Q: The target is PTS sugar transporter subunit IIA from a Verrucomicrobiota bacterium.

Target sequence: MINTKTLESLRTAAFVNPLAAGSEIEAIERLLEELKTNPLVANLTELKRTIFERQKVDPPFLPMGVAFPHARTDSVRGIVVVVGISPQPIPFSVGSAKLVLLIGVPKKAVAEYLELTSFLARHLRGEKVLDRLMGTTNIEQFLAAFAP

Starting minibinder: MSSESEREEARELFILAFFYIQELRDQGRTSALSPFEREFIRLYRSFARGEGTPEEARELLRKVAKAIQ

Modelled complex:
Amino acid sequence: MINTKTLESLRTAAFVNPLAAGSEIEAIERLLEELKTNPLVANLTELKRTIFERQKVDPPFLPMGVAFPHARTDSVRGIVVVVGISPQPIPFSVGSAKLVLLIGVPKKAVAEYLELTSFLARHLRGEKVLDRLMGTTNIEQFLAAFAP
Amino acid sequence: MSSESEREEARELFILAFFYIQELRDQGRTSALSPFEREFIRLYRSFARGEGTPEEARELLRKVAKAIQ
């Protein structure tokens, strides 16, 4: 069972489809633009820096085509999520991404982050989940297709 | 018994193990990661070919979770 706080971070997530980017760097920068006005982001420049530092070393990627650019950083006051979808897969250093989940996580949000990643694992397990997501046009449609 | 239900369970467990591996990296415990990353990649590829089992995924998850402790 997902708690209310974890569901809220997903319900309020920014959503971009199509994520128009030709590279990993462009994709991440485009998604960070959606956070410019997010009140949970205390320092967008630091969030960007820490995400790119993490991407330099074995950037997290599921072979099904899901990238997880993220950072554990107090540049955010709560968990922030940006959802990017590209039906035309974007080249990342470790694979081609159709779904990009950019996540900022406060350093002390350990339990909340574990709940989020458990929720993601539950709902990415379906063989056709990415196919269902490609045509979604907003975060409400995304969540309905992601977690029916 | 449907193998699709078992395959979904295994995929969920592999994705959980993947996130636990990322937790070790986020904690800066990178010197311990290479065996888990190699095992994850090998098992996930085998699973993608229809050969993985939930027990293999549980075993990987157990190992990584213990290492986080």
């Amino acid at each position: 069972m997902i708690n209310t706080k974890t569901l809220e971070s997903l319900r309020t997530a920014a959503f971009v489809n199509p994520l128009a980017a030709g590279s990993e760097i462009e994709a991440i920068e485009r998604l960070l633009e959606e956070l410019k006005t997010n009140p949970l982001v205390a320092n967008l420049t630091e969030l960007k820096r820490t995400i790119f530092e993490r991407q330099k070393v074995d950037p997290p990627f599921l072979p099904m085509g899901v990238a997880f650019p993220h950072a554990r950083t107090d540049s955010v006051r709560g968990i922030v999520v940006v959802v990017g979808i590209s039906p035309q897969p974007i080249p990342f250093s470790v694979g081609s991404a159709k779904l990009v989940l950019l996540i900022g996580v406060p350093k002390k949000a350990v339990a909340e982050y574990l709940e989020l990643t458990s929720f993601l694992a539950r709902h990415l397990r379906g063989e056709k989940v990415l196919d269902r997501l490609m045509g979604t046009t907003n975060i409400e449609q995304f969540l309905a297709a992601f977690a029916p | 018994m449907s193998s699709e239900s078992e395959r979904e369970e295994a995929r969920e467990l592999f994705i959980l193990a993947f996130f636990y591996i990322q937790e070790l990296r986020d904690q800066g415990r990178t010197s311990a990661l290479s065996p888990f990353e190699r095992e994850f990649i090998r098992l996930y590829r085998s699973f993608a070919r229809g050969e993985g089992t939930p027990e293999e995924a549980r075993e990987l998850l157990r190992k990584v979770a213990k290492a986080i402790q």

A: All structures and binding outcomes here are computed predictions, not measurements.

Q: The first round edits the binder's first helix. Would Ile15Ala+Arg25Gln bind better or worse than the starting design?

A: Far worse, by prediction. Ile15 lies against the target's Leu62, Ala121 and Leu124, while Arg25 forms a salt bridge with the target's Asp58. The variant has no reliable placement. Lost hydrophobic bulk and lost charge could both contribute.

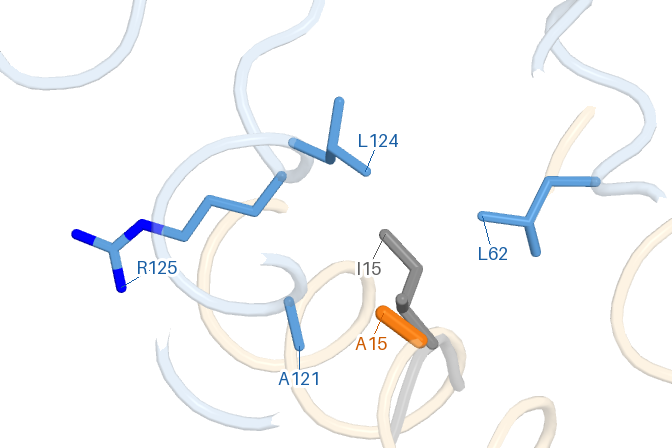
Ile15Ala is overlaid on the earlier pose near target Leu62, Ala121, Leu124 and Arg125, with the old side chain gray, the new one orange and the target's residues blue. Each close-up shows one of several predicted models, with close polar atoms joined by dashes; only those that persist from model to model count as bonds in the text.

Q: Is the binder improved by Ile15Tyr+Arg25Glu?

A: It appears not; predicted binding worsens sharply, again without a dependable pose. Tyrosine may crowd the space isoleucine fills, and glutamate would face the target's negative Asp58, but the effects cannot be separated. The start remains the incumbent, the best design so far.

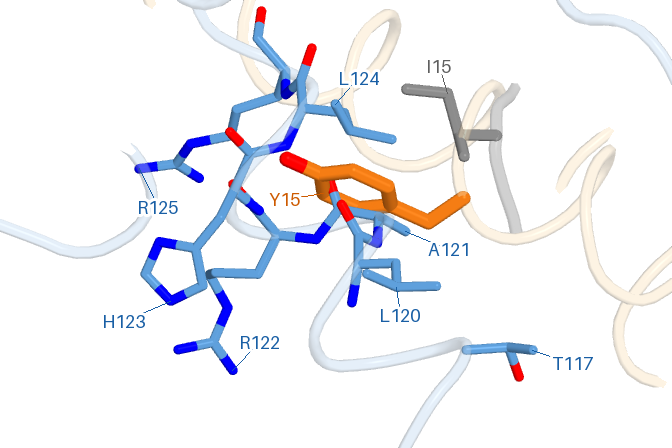
Ile15Tyr is overlaid on the earlier pose near target Leu120, Ala121, Leu124 and Arg125.

Q: Does Arg25Leu+Tyr44Phe sacrifice binding strength?

A: Yes, predicted strength falls. Leu25 still meets the target's Arg54, Val57 and Asp58 but cannot form the salt bridge. On the second helix, Phe44 only grazes the target's Pro63, where tyrosine rested. The binder's Phe14 now reaches Pro63 and its Arg45 pairs with Asp58, evidently without making up the difference.

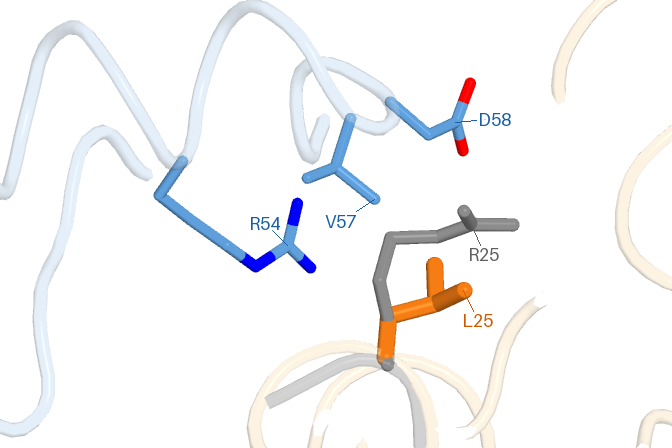
Arg25Leu is shown with target Arg54, Val57 and Asp58.

Q: Would Phe18Leu+Glu23Arg, both on the first helix, bind better or worse?

A: Far worse in the prediction, with no trustworthy pose. Phe18 sits against the target's Pro60, Phe61, Leu62 and Phe68, and Glu23 pairs with its Arg72. Leucine offers less surface and arginine turns attraction into likely repulsion; either could be responsible.

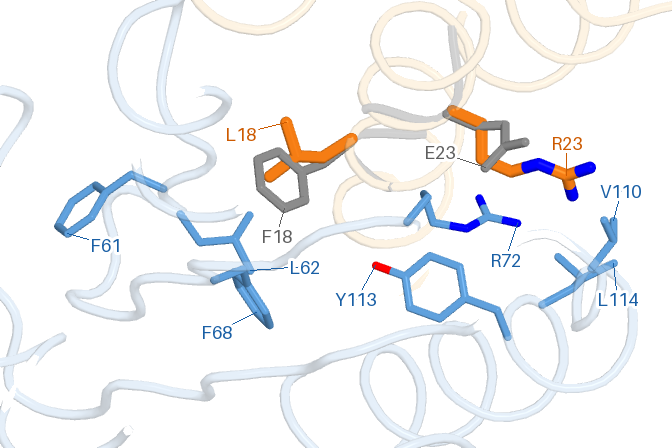
Phe18Leu+Glu23Arg is overlaid on the earlier pose near target Phe61, Leu62, Phe68 and Arg72.

Q: Is the binder improved by Arg25Leu alone?

A: It appears not; modelled binding worsens. Leucine touches the target's Arg54 and Asp58 but loses Val57 and the salt bridge. In this design, that seems to outweigh removing a positive charge from beside Arg54.

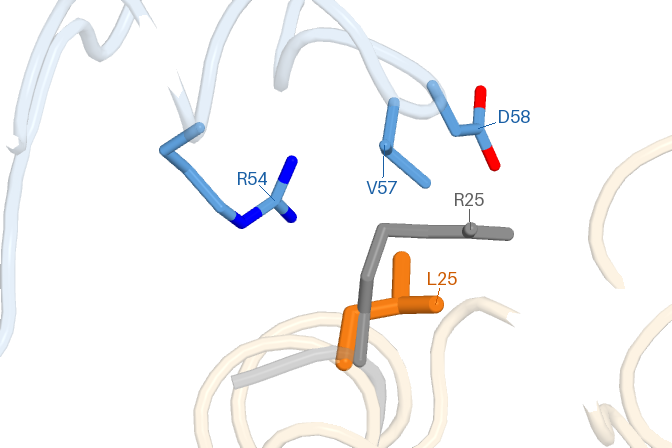
Arg25Leu is shown beside target Arg54, Val57 and Asp58.

Q: Does Tyr44Val sacrifice binding strength?

A: Yes, by prediction. Valine makes no lasting contact with the target, whereas tyrosine reaches its Pro63. The binder's Arg25 also slips away from target Arg54 and Val57, so the long aromatic side chain may help seat the binder.

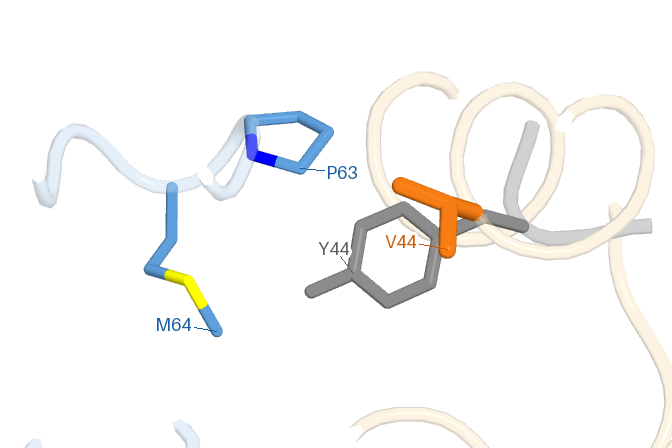
Tyr44Val is shown with target Pro63 and Met64.

Q: Would Phe18Trp bind better or worse than the incumbent?

A: Neither; it is predicted to bind about the same. Tryptophan meets the same target residues, Pro60, Phe61, Leu62 and Phe68. The patch seems to accept a larger ring without rewarding it, so Phe18 stays.

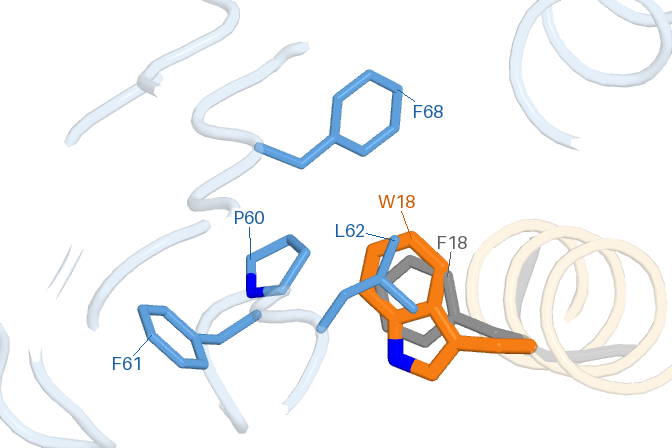
Phe18Trp is shown with target Pro60, Phe61, Leu62 and Phe68.

Q: Is the binder improved by Gln22His+Phe40Trp?

A: It appears so; predicted binding strengthens, and this becomes the incumbent. On the first helix, His22 keeps glutamine's hydrogen bond to target Arg54 and contact with Pro60, and adds Asp58. On the second, Trp40 settles against target Leu62 and Pro63, where phenylalanine only brushed Leu62. The binder's Asp26 also gains a salt bridge to target Arg72. Fuller coverage of the target's loop may explain the gain, but neither edit can be credited alone.

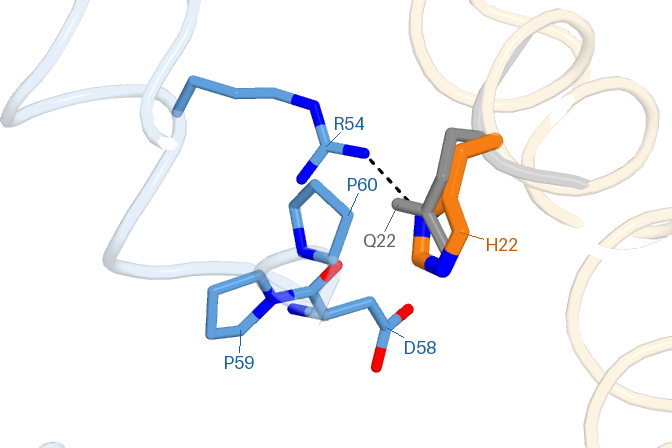
Gln22His is shown with target Arg54, Asp58, Pro59 and Pro60.

Q: Does Glu8Asp, early in the first helix, sacrifice binding strength?

A: No, predicted strength is preserved. The shorter aspartate still touches the target's Arg125 but loses the salt bridge, which seems to matter little. The incumbent keeps Glu8.

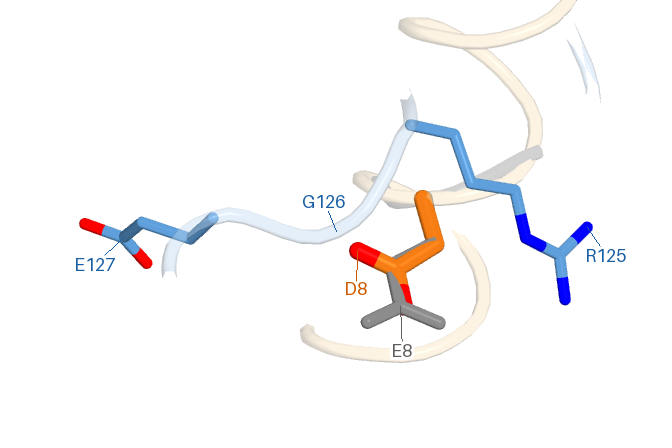
Glu8Asp is shown with target Arg125, Gly126 and Glu127.

Q: Would Leu33Gln+Trp40Phe bind better or worse?

A: Neither; the prediction is about level, and the incumbent stands. In the binder's loop, Leu33 has no stable target contact, while Gln33 makes a backbone hydrogen bond to target Asp58. Phe40 keeps target Leu62 but loses Pro63. A gain may offset a loss, or both may be minor.

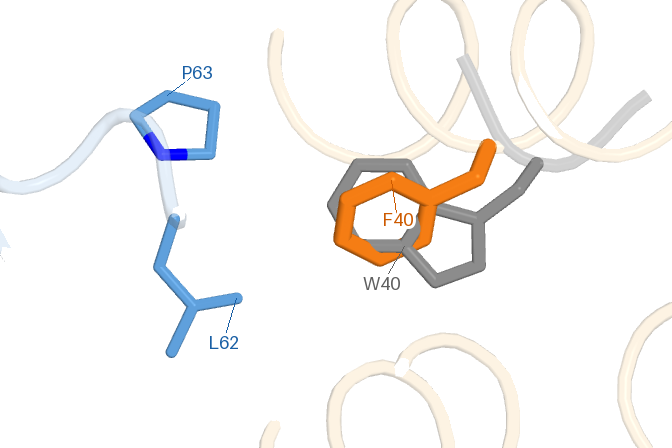
Trp40Phe is shown with target Leu62 and Pro63.

Q: Is the binder improved by Glu8Gln?

A: It appears not; predicted binding is essentially unchanged, and Glu8 stays. Neutral glutamine also touches target Arg125 without a salt bridge. That pairing looks dispensable, perhaps because the binder's Glu12 also pairs with Arg125.

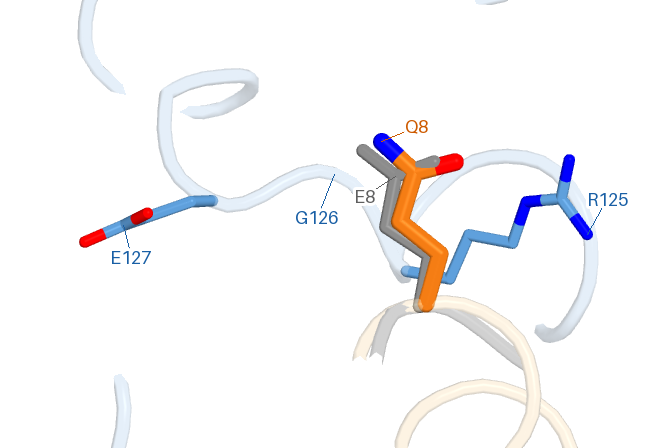
Glu8Gln is shown with target Arg125, Gly126 and Glu127.

Q: Does Arg11Gly+Phe19Ala, on the first helix, sacrifice binding strength?

A: Yes, heavily, by prediction, and no convincing pose remains. In the incumbent, Arg11 hydrogen-bonds to the backbone of target Arg125, and Phe19 nestles against target Phe68, Thr117 and Leu120. Both side chains are stripped away, and glycine may also loosen the helix, so the cause is ambiguous.

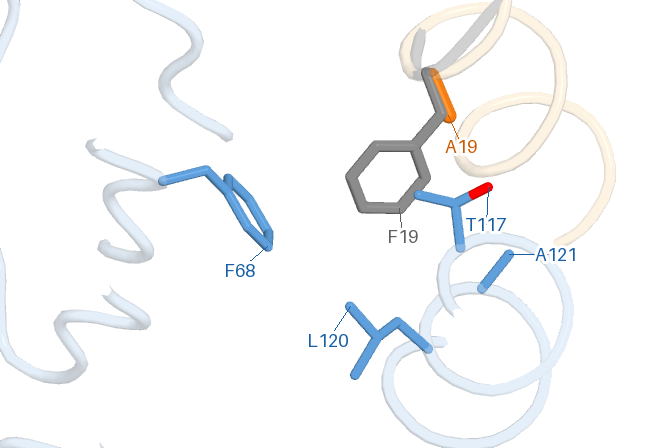
Phe19Ala is overlaid on the earlier pose near target Phe68, Thr117, Leu120 and Ala121.

Q: Would Phe19His alone bind better or worse than the incumbent?

A: Far worse, as modelled, again without a credible placement. Histidine keeps a ring but is smaller and more polar. The surface formed by target Phe68, Thr117 and Leu120 probably needs a large hydrophobic partner, which alanine also fails to supply.

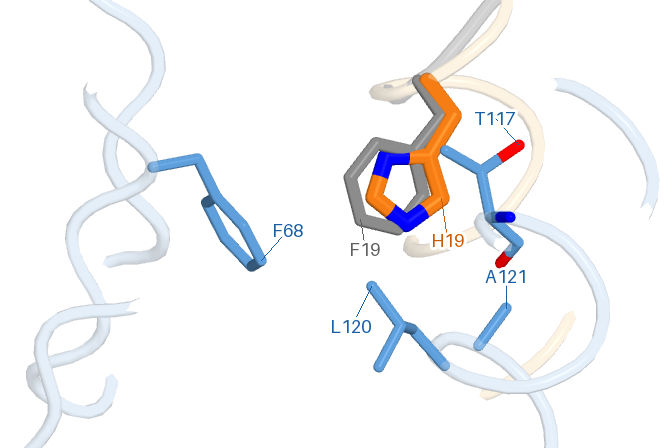
Phe19His is overlaid on the earlier pose near target Phe68, Thr117, Leu120 and Ala121.

Q: Is the binder improved by Arg25Leu now that it carries His22 and Trp40?

A: It appears so; predicted binding improves, making this the incumbent. Leucine again touches target Arg54 and Asp58, giving up Val57 and the salt bridge while removing the like charge near Arg54. This time the binder's loop engages Asp58, through contact from Ala32 and a backbone hydrogen bond from Leu33. With His22 also there, Asp58 may no longer need arginine, which could explain why the same edit hurt the starting design.

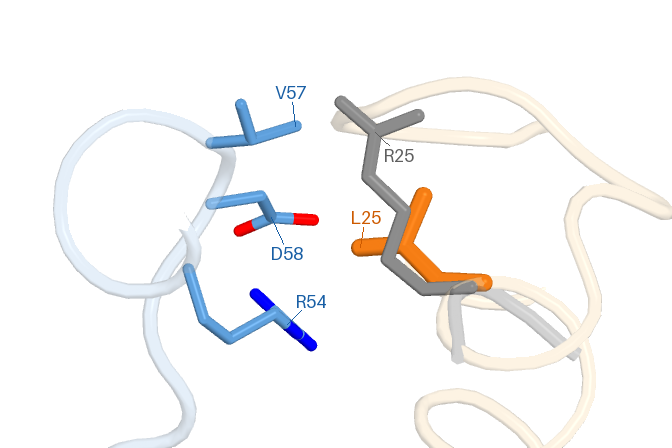
Arg25Leu is shown next to target Arg54, Val57 and Asp58.

Q: Does Ser31Glu, in the binder's loop, sacrifice binding strength?

A: Yes, predicted strength drops, and Ser31 stays. Neither side chain holds a target contact, but the binder's His22 and Ala32 lose target Asp58, and its Glu23 loses the salt bridge to Arg72. The effect seems indirect, perhaps through a shifted loop.

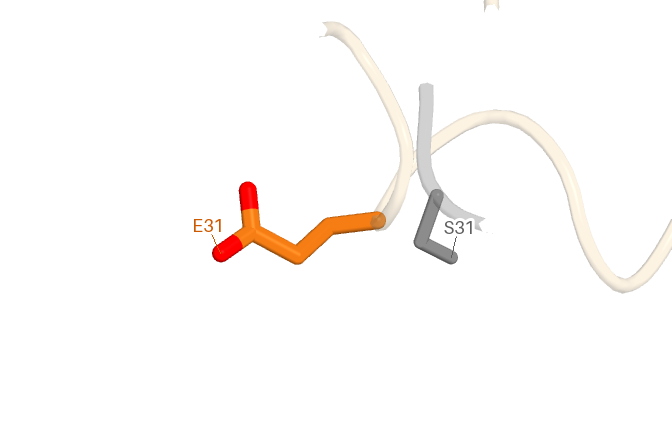
Ser31Glu is shown with no target residue close enough to draw.

Q: Would Ser3Asp+Leu43Arg, on the first and second helices respectively, bind better or worse?

A: Far worse, by prediction. Neither position steadily touches the target before or after, so direct contacts do not explain it. The binder's His22 and Ala32 lose target Asp58, and its Leu25 loses Arg54. Arginine might disturb the packing between the binder's helices, but neither edit is isolated.

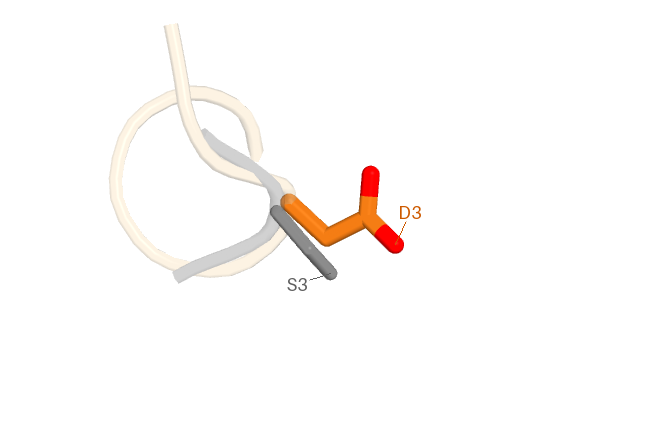
Ser3Asp is shown with no target residue near enough to draw.

Q: Which design is best overall?

A: The one carrying Gln22His+Arg25Leu+Phe40Trp, which is predicted to bind far better than the start.

Final sequence: MSSESEREEARELFILAFFYIHELLDQGRTSALSPFEREWIRLYRSFARGEGTPEEARELLRKVAKAIQ

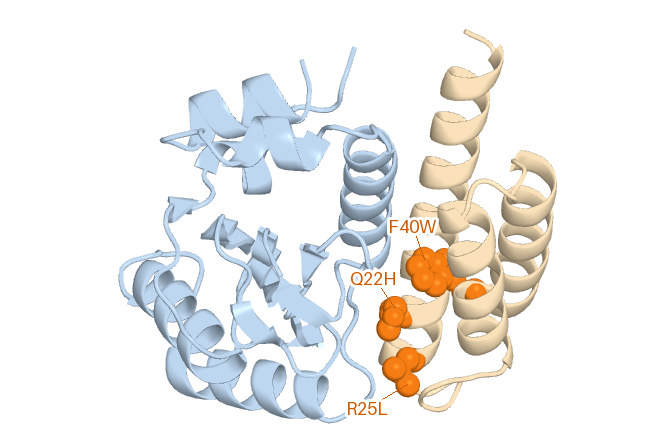
The whole final complex is shown with the target pale blue, the binder pale orange and the side chains that differ from the start as orange spheres.

Q: What does this target want from a binder?

A: The predictions favor a hydrophobic stripe along the binder's first helix: Ile15 against target Leu62, Ala121 and Leu124, phenylalanine or tryptophan at 18 against the Pro60 loop, and Phe19 against Phe68, Thr117 and Leu120. Phe19 has the clearest support, since the losses at 15 and 18 come with other edits. On the second helix, Tyr44 and Trp40 cover target Pro63, though Trp40's own contribution is uncertain.

Around that core, the favored design sets Glu12 against target Arg122 and Arg125, Glu23 against Arg72, and Asp26 against Arg54 and Arg72, while Arg11 bonds to the backbone of Arg125. None of these is tested alone, and binder position 8 can do without its charge. Near target Arg54 and Asp58, the predictions favor His22 with Leu25, but leucine helps only in the design that already has His22 and Trp40.

They disfavor a small or polar residue at 19, a short one such as valine at 44, and the charges introduced by Ser31Glu and Ser3Asp+Leu43Arg, even though those positions make no steady contact with the target.